The target is subunit IIA of a bacterial mannitol PTS transporter, part of a phosphate relay that drives sugar uptake. The site combines loops carrying nonpolar and charged side chains with neighboring helices. The binder is a nanobody, numbered sequentially along its chain. All structures and outcomes here are computed, not measured.

Target sequence: MLKNLLNTEVVQVVEQVKDWREAVAISCRPLIENGSIEPRYVDAIYHSHDTIGPYYVVGPGIAMPHARPEEGANKLSLALTLIPSGVNFDADENDPVKLLIVLAATDSTSHIEAISQLAKLFDNEKDIQAILTAKTTQDILSVIARY

Starting nanobody: QVQLQESGGGLVQAGGSLRLSCAASGGIFVRIVRAWFRQAPGKAREFAAGITKNDGSIDYEDSVKGRFTISRDNAKNTMYLQMNSLKPEDTAVYYCAAGFGAPFLDYGEEGQYLYWGKGTQVTVSS

A model of the two together, with the target as the first chain:
């Protein structure tokens, strides 16, 4: 259930960031602070972006940063960050990105399960739009509570 | 819901060609890993070809390399499989599949594909 992975500790609204690297770093910070990922997980996301591009920008305004399980994922976890002012990820028609959902999984099975839960949310265009236009973390958590 | 619709299957003589299409609808996803799988009578479903949207990464099962070409048209949200030099062994139901993918998963890993078409029959007669 998505609501078990996205709680008040890992959902945040951040008005603006300097660039996509800061967006990723800020989005990962709650997971570093609670031990779900190691700082090197952020470096792995940066490396993948630099070498193969912003492959994790999955739709208009929506990014799902992630790296390999062995690159510093300690437990299955998600973090959600809404950036109302948006930030460019060099993702063409999908820029600016406003919603980041960081995914960390310890193996392929957990990774697939987390993506399956996220797909229910991403397939609901009204709920995604509600999150993208939310003003508070409570607004976001209210949508997540149905998942 | 993402919906996948295959078309282009049919009966063809050995040595012939077919072009399969897989249209996707109902989602907002732009960066989706797409693949073709096939299932011959009495056999397990197997990977045939896979493609990612943006980096041009493509993979083929060994038995179809050089004969099949996967491509996609992002504007139409449609994936294609051009099948040339068809053999009776290519007879199968062909399924298109879509998922989010990850850089550490092989295209042939079925678990990463969240959405599947109903399949289209390709029959190659000798």
């Amino acid at each position: 259930m998505l609501k078990n992975l996205l709680n008040t500790e890992v959902v945040q609204v951040v008005e603006q960031v300097k660039d996509w690297r800061e967006a990723v770093a800020i989005s990962c910070r709650p997971l570093i602070e609670n031990g779900s990922i190691e700082p090197r997980y952020v470096d792995a996301i940066y490396h993948s972006h630099d070498t193969i591009g912003p492959y994790y920008v999955v739709g208009p305004g929506i990014a799902m940063p992630h790296a390999r399980p062995e690159e510093g994922a300690n437990k299955l976890s998600l973090a959600l960050t809404l950036i109302p002012s948006g930030v460019n990820f060099d993702a063409d028609e999908n820029d600016p990105v406003k919603l980041l959902i960081v995914l960390a999984a310890t193996d392929s099975t957990s990774h697939i399960e987390a993506i399956s839960q996220l797909a229910k949310l991403f397939d609901n265009e009204k709920d995604i739009q509600a999150i993208l236009t939310a003003k508070t973390t409570q607004d976001i958590l209210s949508v997540i509570a149905r998942y | 819901q993402v919906q996948l619709q295959e078309s282009g299957g049919g009966l063809v003589q050995a040595g012939g060609s077919l072009r399969l299409s897989c249209a996707a609808s109902g989602g907002i996803f732009v960066r989706i890993v797409r693949a073709w799988f096939r299932q011959a009578p009495g056999k397990a479903r197997e990977f045939a070809a896979g493609i990612t949207k943006n980096d041009g990464s493509i993979d083929y099962e060994d038995s179809v390399k050089g004969r099949f070409t996967i491509s996609r048209d992002n504007a139409k949200n449609t994936m294609y499989l051009q099948m040339n030099s068809l053999k009776p062994e290519d007879t199968a139901v062909y399924y298109c599949a879509a998922g989010f993918g990850a850089p550490f998963l092989d295209y042939g890993e079925e678990g990463q594909y969240l959405y599947w078409g109903k399949g289209t029959q390709v029959t190659v007669s000798s």

Each mutant is compared with the baseline, the best design so far.

## Mutant 1: A102L

Ala102, in the binder's CDR3, rests on target His111. With A102L, predicted affinity is flat, so the baseline stays. Leucine reaches target His66 and Ile115 instead, apparently an even trade.

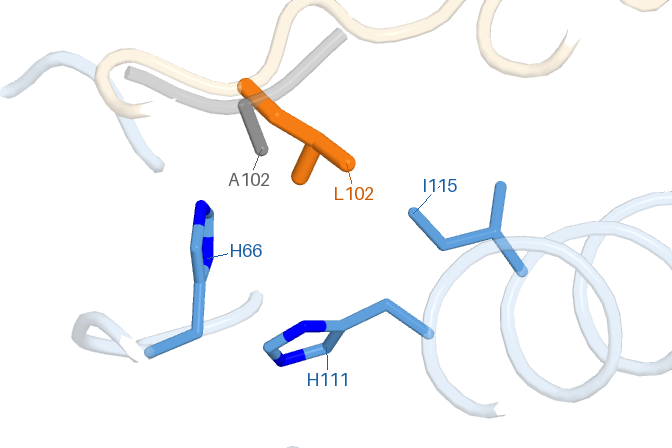
A102L near target His66, His111 and Ile115, with the old side chain gray, the new one orange and target residues blue. Dashes in these pictures mark polar contacts in a single prediction; the text follows the consensus of the predictions, so the two can differ.

## Mutant 2: G111K

CDR3 Gly111 only grazes target Ile112. Against the baseline, G111K likely ties on predicted binding and is not kept. Lysine also just brushes Ile112, so its length and charge seem to go unused.

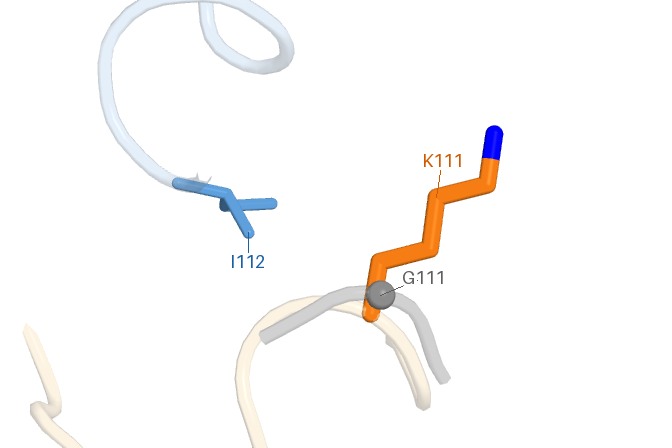
G111K beside target Ile112.

## Mutant 3: F29L and R31N

In CDR1, Phe29 lies against target Phe122, and Arg31 skims target Val58. Introduced into the baseline, F29L and R31N produce a predicted gain in binding, and both carry forward. Leucine keeps the Phe122 contact, so an aromatic ring seems unnecessary, while Asn31 has no stable partner. These contacts do not explain the gain.

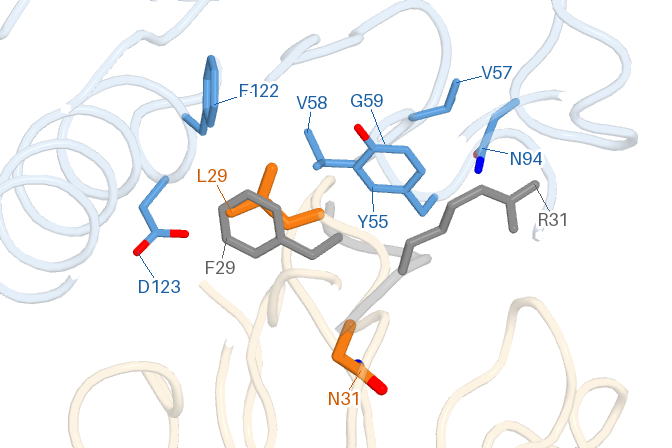
F29L and R31N near target Val58 and Phe122.

## Mutant 4: N54M and A102N

CDR2 Asn54 sits on target Tyr55, while binder Ala102 now only brushes target His66 and His111. With N54M and A102N, predicted affinity falls sharply, and both are dropped. The complex cannot be modelled reliably, so the cause is unclear.

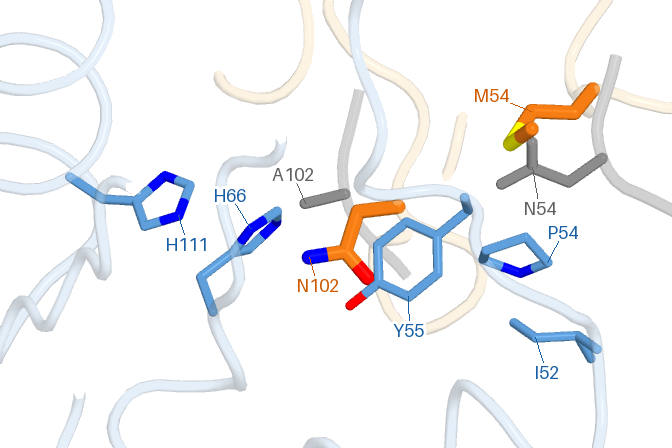
N54M and A102N near target Tyr55, His66 and His111.

## Mutant 5: F100Y and L105A

CDR3 Phe100 nestles among target Val58, Met64, Ile115 and Phe122, while binder Leu105 grazes target Ser108, His111 and Ile112. Against the baseline, F100Y with L105A likely loses on predicted binding and is discarded. Tyrosine trades Met64 and Phe122 for target His66, and alanine makes no lasting contact. A hydroxyl may suit this greasy patch poorly, though shortening Leu105 could also matter.

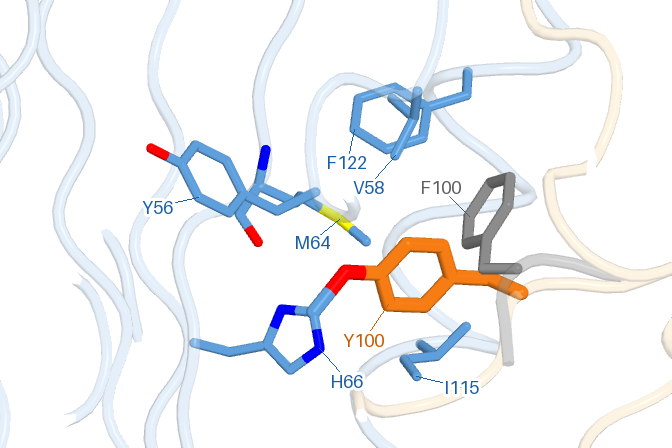
F100Y near target Val58, Met64, His66, Ile115 and Phe122.

## Mutant 6: N54G and F100S

Binder Asn54 touches target Tyr55, and binder Phe100 covers the same nonpolar patch. Introduced into the baseline, N54G and F100S produce a predicted loss in binding, so neither stays. Glycine lets go of Tyr55, and serine hardly reaches target Met64 and Ile115. Lost packing at either position could be responsible.

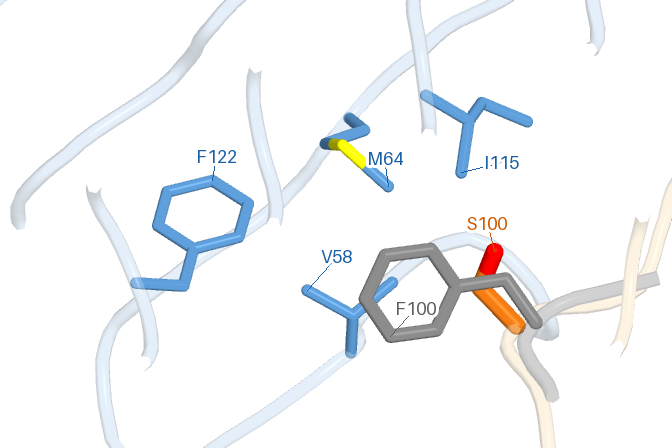
F100S near target Val58, Met64, Ile115 and Phe122.

## Mutant 7: V30R

CDR1 Val30 forms a backbone-to-backbone hydrogen bond with target Val58. With V30R, predicted affinity rises, making this the new baseline. Arginine keeps that bond and also lies against target Pro60, while binder Leu114 picks up target Ser116. No salt bridge appears, so the benefit probably comes from the long side chain's reach.

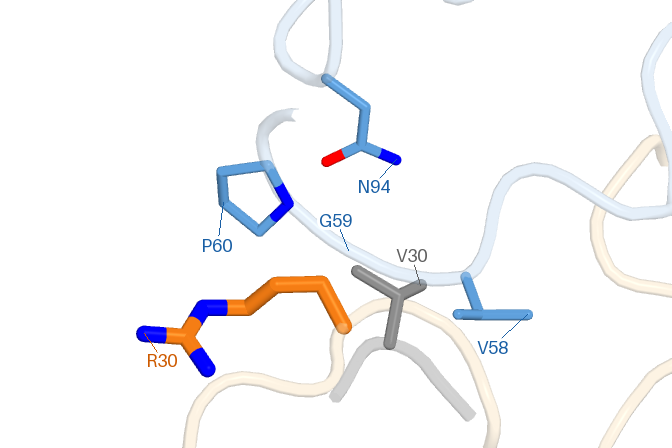
V30R beside target Val58, Gly59 and Pro60.

## Mutant 8: N54S and Q112M

Binder Asn54 now contacts target Pro54 and Tyr55, and CDR3 Gln112 skims target Ile112. Against the baseline, N54S with Q112M likely loses on predicted binding and is set aside. Serine retains only Tyr55, and methionine gets no better hold on Ile112. The lost Pro54 contact may matter, and a salt bridge gained between binder Lys53 and target Glu93 does not rescue the pair.

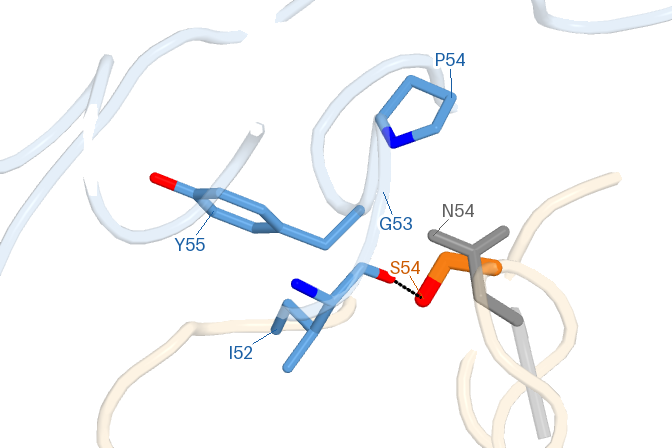
N54S beside target Pro54 and Tyr55.

## Mutant 9: F100I and P103I

Binder Phe100 contacts target Val58, Met64, Ile115 and Phe122, and CDR3 Pro103 rests on target Ile52 and Tyr55. Introduced into the baseline, F100I and P103I produce a predicted gain in binding, and both are adopted. Ile100 holds the patch except for Phe122. Ile103 keeps proline's partners, adds target Arg68 and hydrogen-bonds through its backbone to target His66. Binder Lys53 also pairs with target Glu93.

Unlike proline, isoleucine has a backbone NH and allows more backbone freedom, which may help CDR3 settle. Neither substitution is tested alone, however.

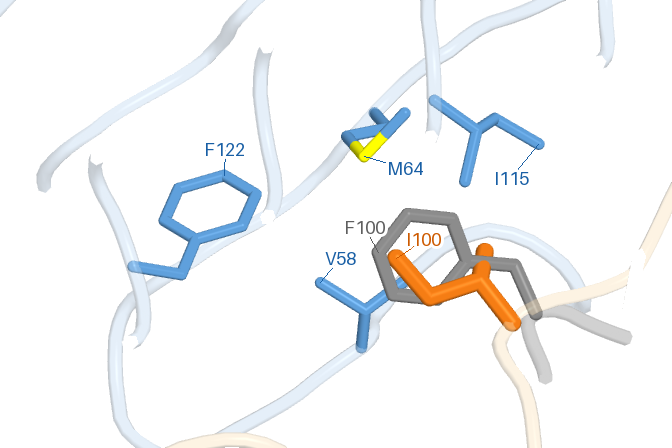
F100I near target Val58, Met64, Ile115 and Phe122.

## Mutant 10: I103P and L114N

Binder Ile103 engages target Ile52, Tyr55, His66 and Arg68, while CDR3 Leu114 leans on target Ile115 and Ala119. With I103P and L114N, predicted affinity goes down, so the baseline stands. Proline has no stable contact, and asparagine keeps only Ala119. Binder Ala102 takes over Tyr55 and the His66 bond while CDR1 loses contacts, suggesting a wider shift in fit.

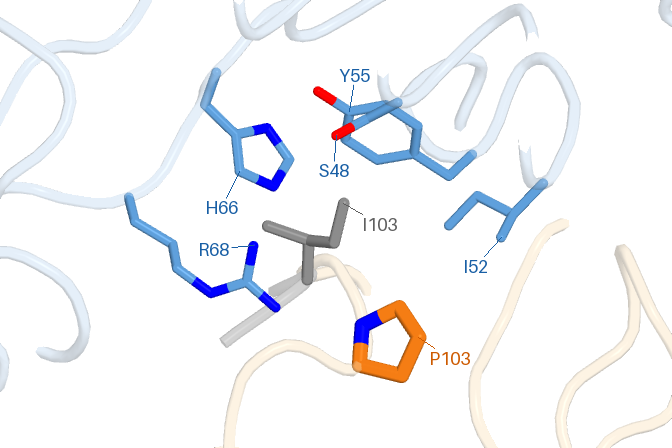
I103P near target Ile52, Tyr55, His66 and Arg68.

## Mutant 11: I28F and D55E

CDR1 Ile28 sits against target Glu125 and Ile128, and CDR2 Asp55 grazes target Ile52. Against the baseline, I28F with D55E likely loses heavily on predicted binding and is dropped. Phenylalanine keeps Ile128 but leaves Glu125 for target Pro60 and Ile62. Glutamate finds no steady partner, and binder Asn54 loses target Tyr55. Either larger side chain might be unseating the binder.

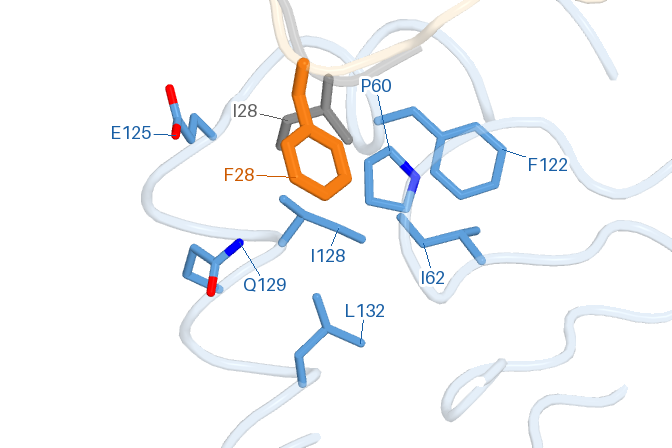
I28F near target Pro60, Ile62, Glu125 and Ile128.

## Mutant 12: A102S and G111F

Binder Ala102 rests on target His111, and binder Gly111 skims target Ile112. Introduced into the baseline, A102S and G111F produce a predicted loss in binding and are not kept. Serine hydrogen-bonds to His111 and phenylalanine packs against Ile112, but binder Ile32, Glu109 and Leu114 lose target Val58, Ile112 and Ile115, respectively. The new contacts may come at the expense of existing ones.

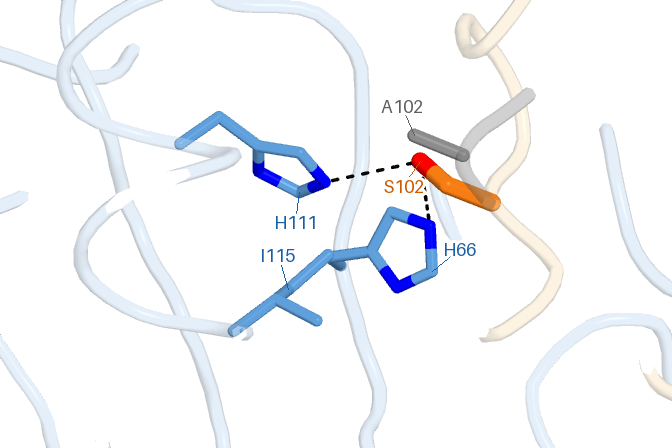
A102S near target His66, His111 and Ile115.

## Mutant 13: L105M

CDR3 Leu105 lies against target Ser108 and Ile112. With L105M, predicted affinity drops, so leucine stays. Methionine shifts from Ser108 to target His111 while keeping Ile112. Binder Ala102 loses His111, binder Phe104 loses Ser108, and binder Ile103 loses its bond to target His66. The longer, unbranched chain probably displaces its neighbors.

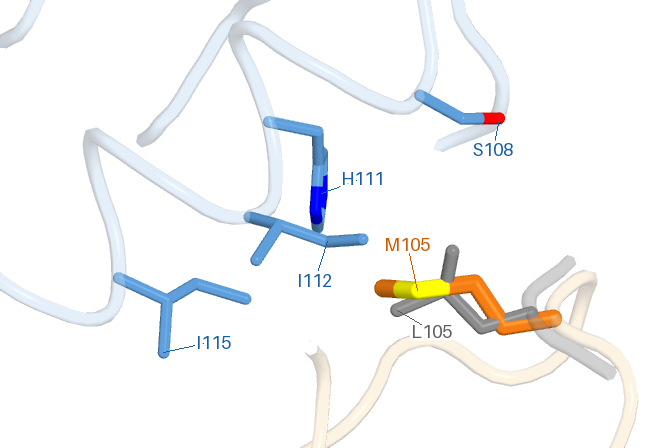
L105M near target Ser108, His111 and Ile112.

## Mutant 14: R30I and Y115F

Binder Arg30 bonds to the backbone of target Val58 and covers target Gly59 and Pro60, while CDR3 Tyr115 hydrogen-bonds to target Asp123. Against the baseline, R30I with Y115F likely loses on predicted binding and is discarded. Isoleucine gives up arginine's interactions to pack on target Val58 and Phe122, both of which binder Leu29 loses. Phenylalanine, lacking the hydroxyl, only brushes Asp123. Either missing hydrogen bond could contribute.

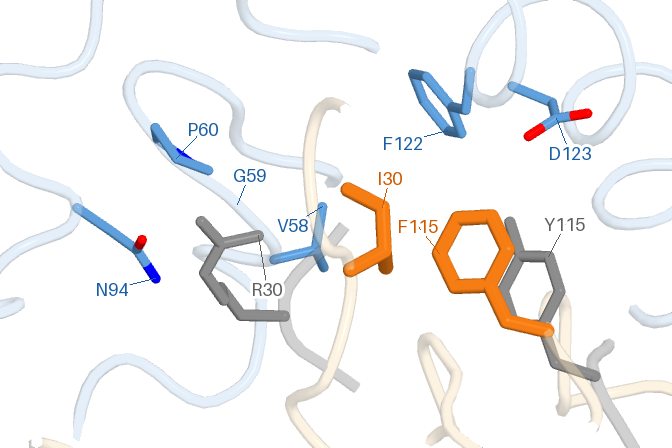
R30I and Y115F near target Val58, Pro60, Phe122 and Asp123.

## Mutant 15: L114S

Binder Leu114 leans on target Ile115 and Ala119. Introduced into the baseline, L114S produces no net change in predicted binding and is not adopted. Serine merely grazes Ala119, while binder Asn54 gains a hydrogen bond to the backbone of target Pro54. Leucine's packing may be dispensable, or its loss may be offset.

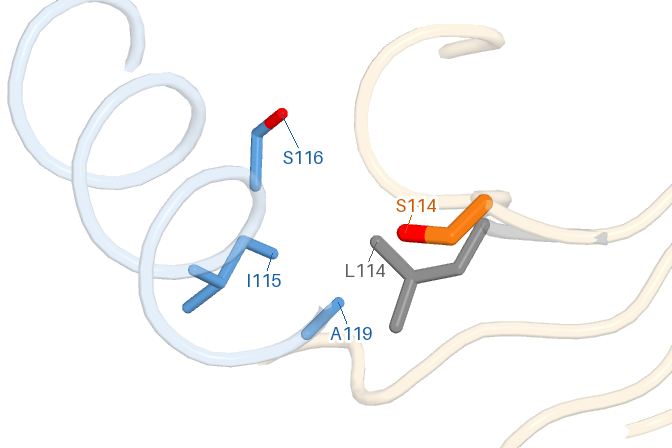
L114S near target Ile115 and Ala119.

## Mutant 16: A102L and I103P

Binder Ala102 touches target His111, and binder Ile103 engages target Ile52, Tyr55, His66 and Arg68. With A102L and I103P, predicted affinity declines, leaving the baseline in place. Leucine contacts target His66, His111 and Ile115, but proline retains only Tyr55. Since A102L alone was neutral on an earlier baseline, proline is the likelier cause.

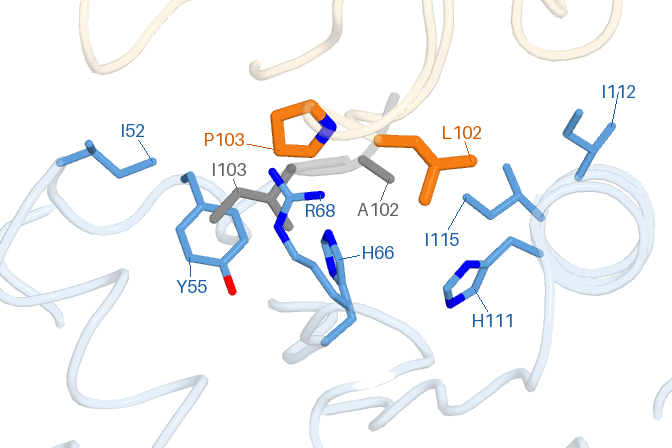
A102L and I103P near target Tyr55, His66, Arg68 and His111.

## What the target wants

The best design is mutant 9, carrying F29L, V30R, R31N, F100I and P103I. It is predicted to bind far better than the start, with a confidently modelled interface.

Final nanobody: QVQLQESGGGLVQAGGSLRLSCAASGGILRNIVRAWFRQAPGKAREFAAGITKNDGSIDYEDSVKGRFTISRDNAKNTMYLQMNSLKPEDTAVYYCAAGIGAIFLDYGEEGQYLYWGKGTQVTVSS

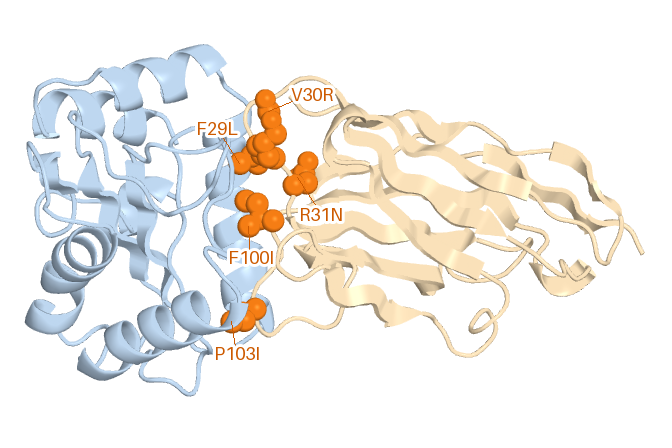
The final complex, with the target pale blue, the binder pale orange and side chains that differ from the start as orange spheres.

In CDR3, the predictions favor nonpolar side chains: Ile100 on target Val58, Met64 and Ile115; Ile103 on target Ile52 and Tyr55, with its backbone bonded to His66; and Leu105 on target Ser108 and Ile112. Binder Phe104, never varied, packs against target Arg68, Pro69, Ser108 and His111.

In CDR1, they favor aliphatic Ile28 and Leu29 against target Ile128 and Phe122, respectively, and the long Arg30 across target Gly59 and Pro60. Polar residues complete the interface, with binder Lys53 on target Glu93, binder Asn54 on target Tyr55 and binder Tyr115 on target Asp123. Binder position 114 tolerates serine.

The predictions argue most directly against methionine at binder position 105. With less certainty, because the substitutions came in pairs, they also disfavor proline at 103, hydroxyl-bearing residues at 100, polar residues at 102, aromatic bulk at 28 or 111, and replacing Asn54 or Tyr115.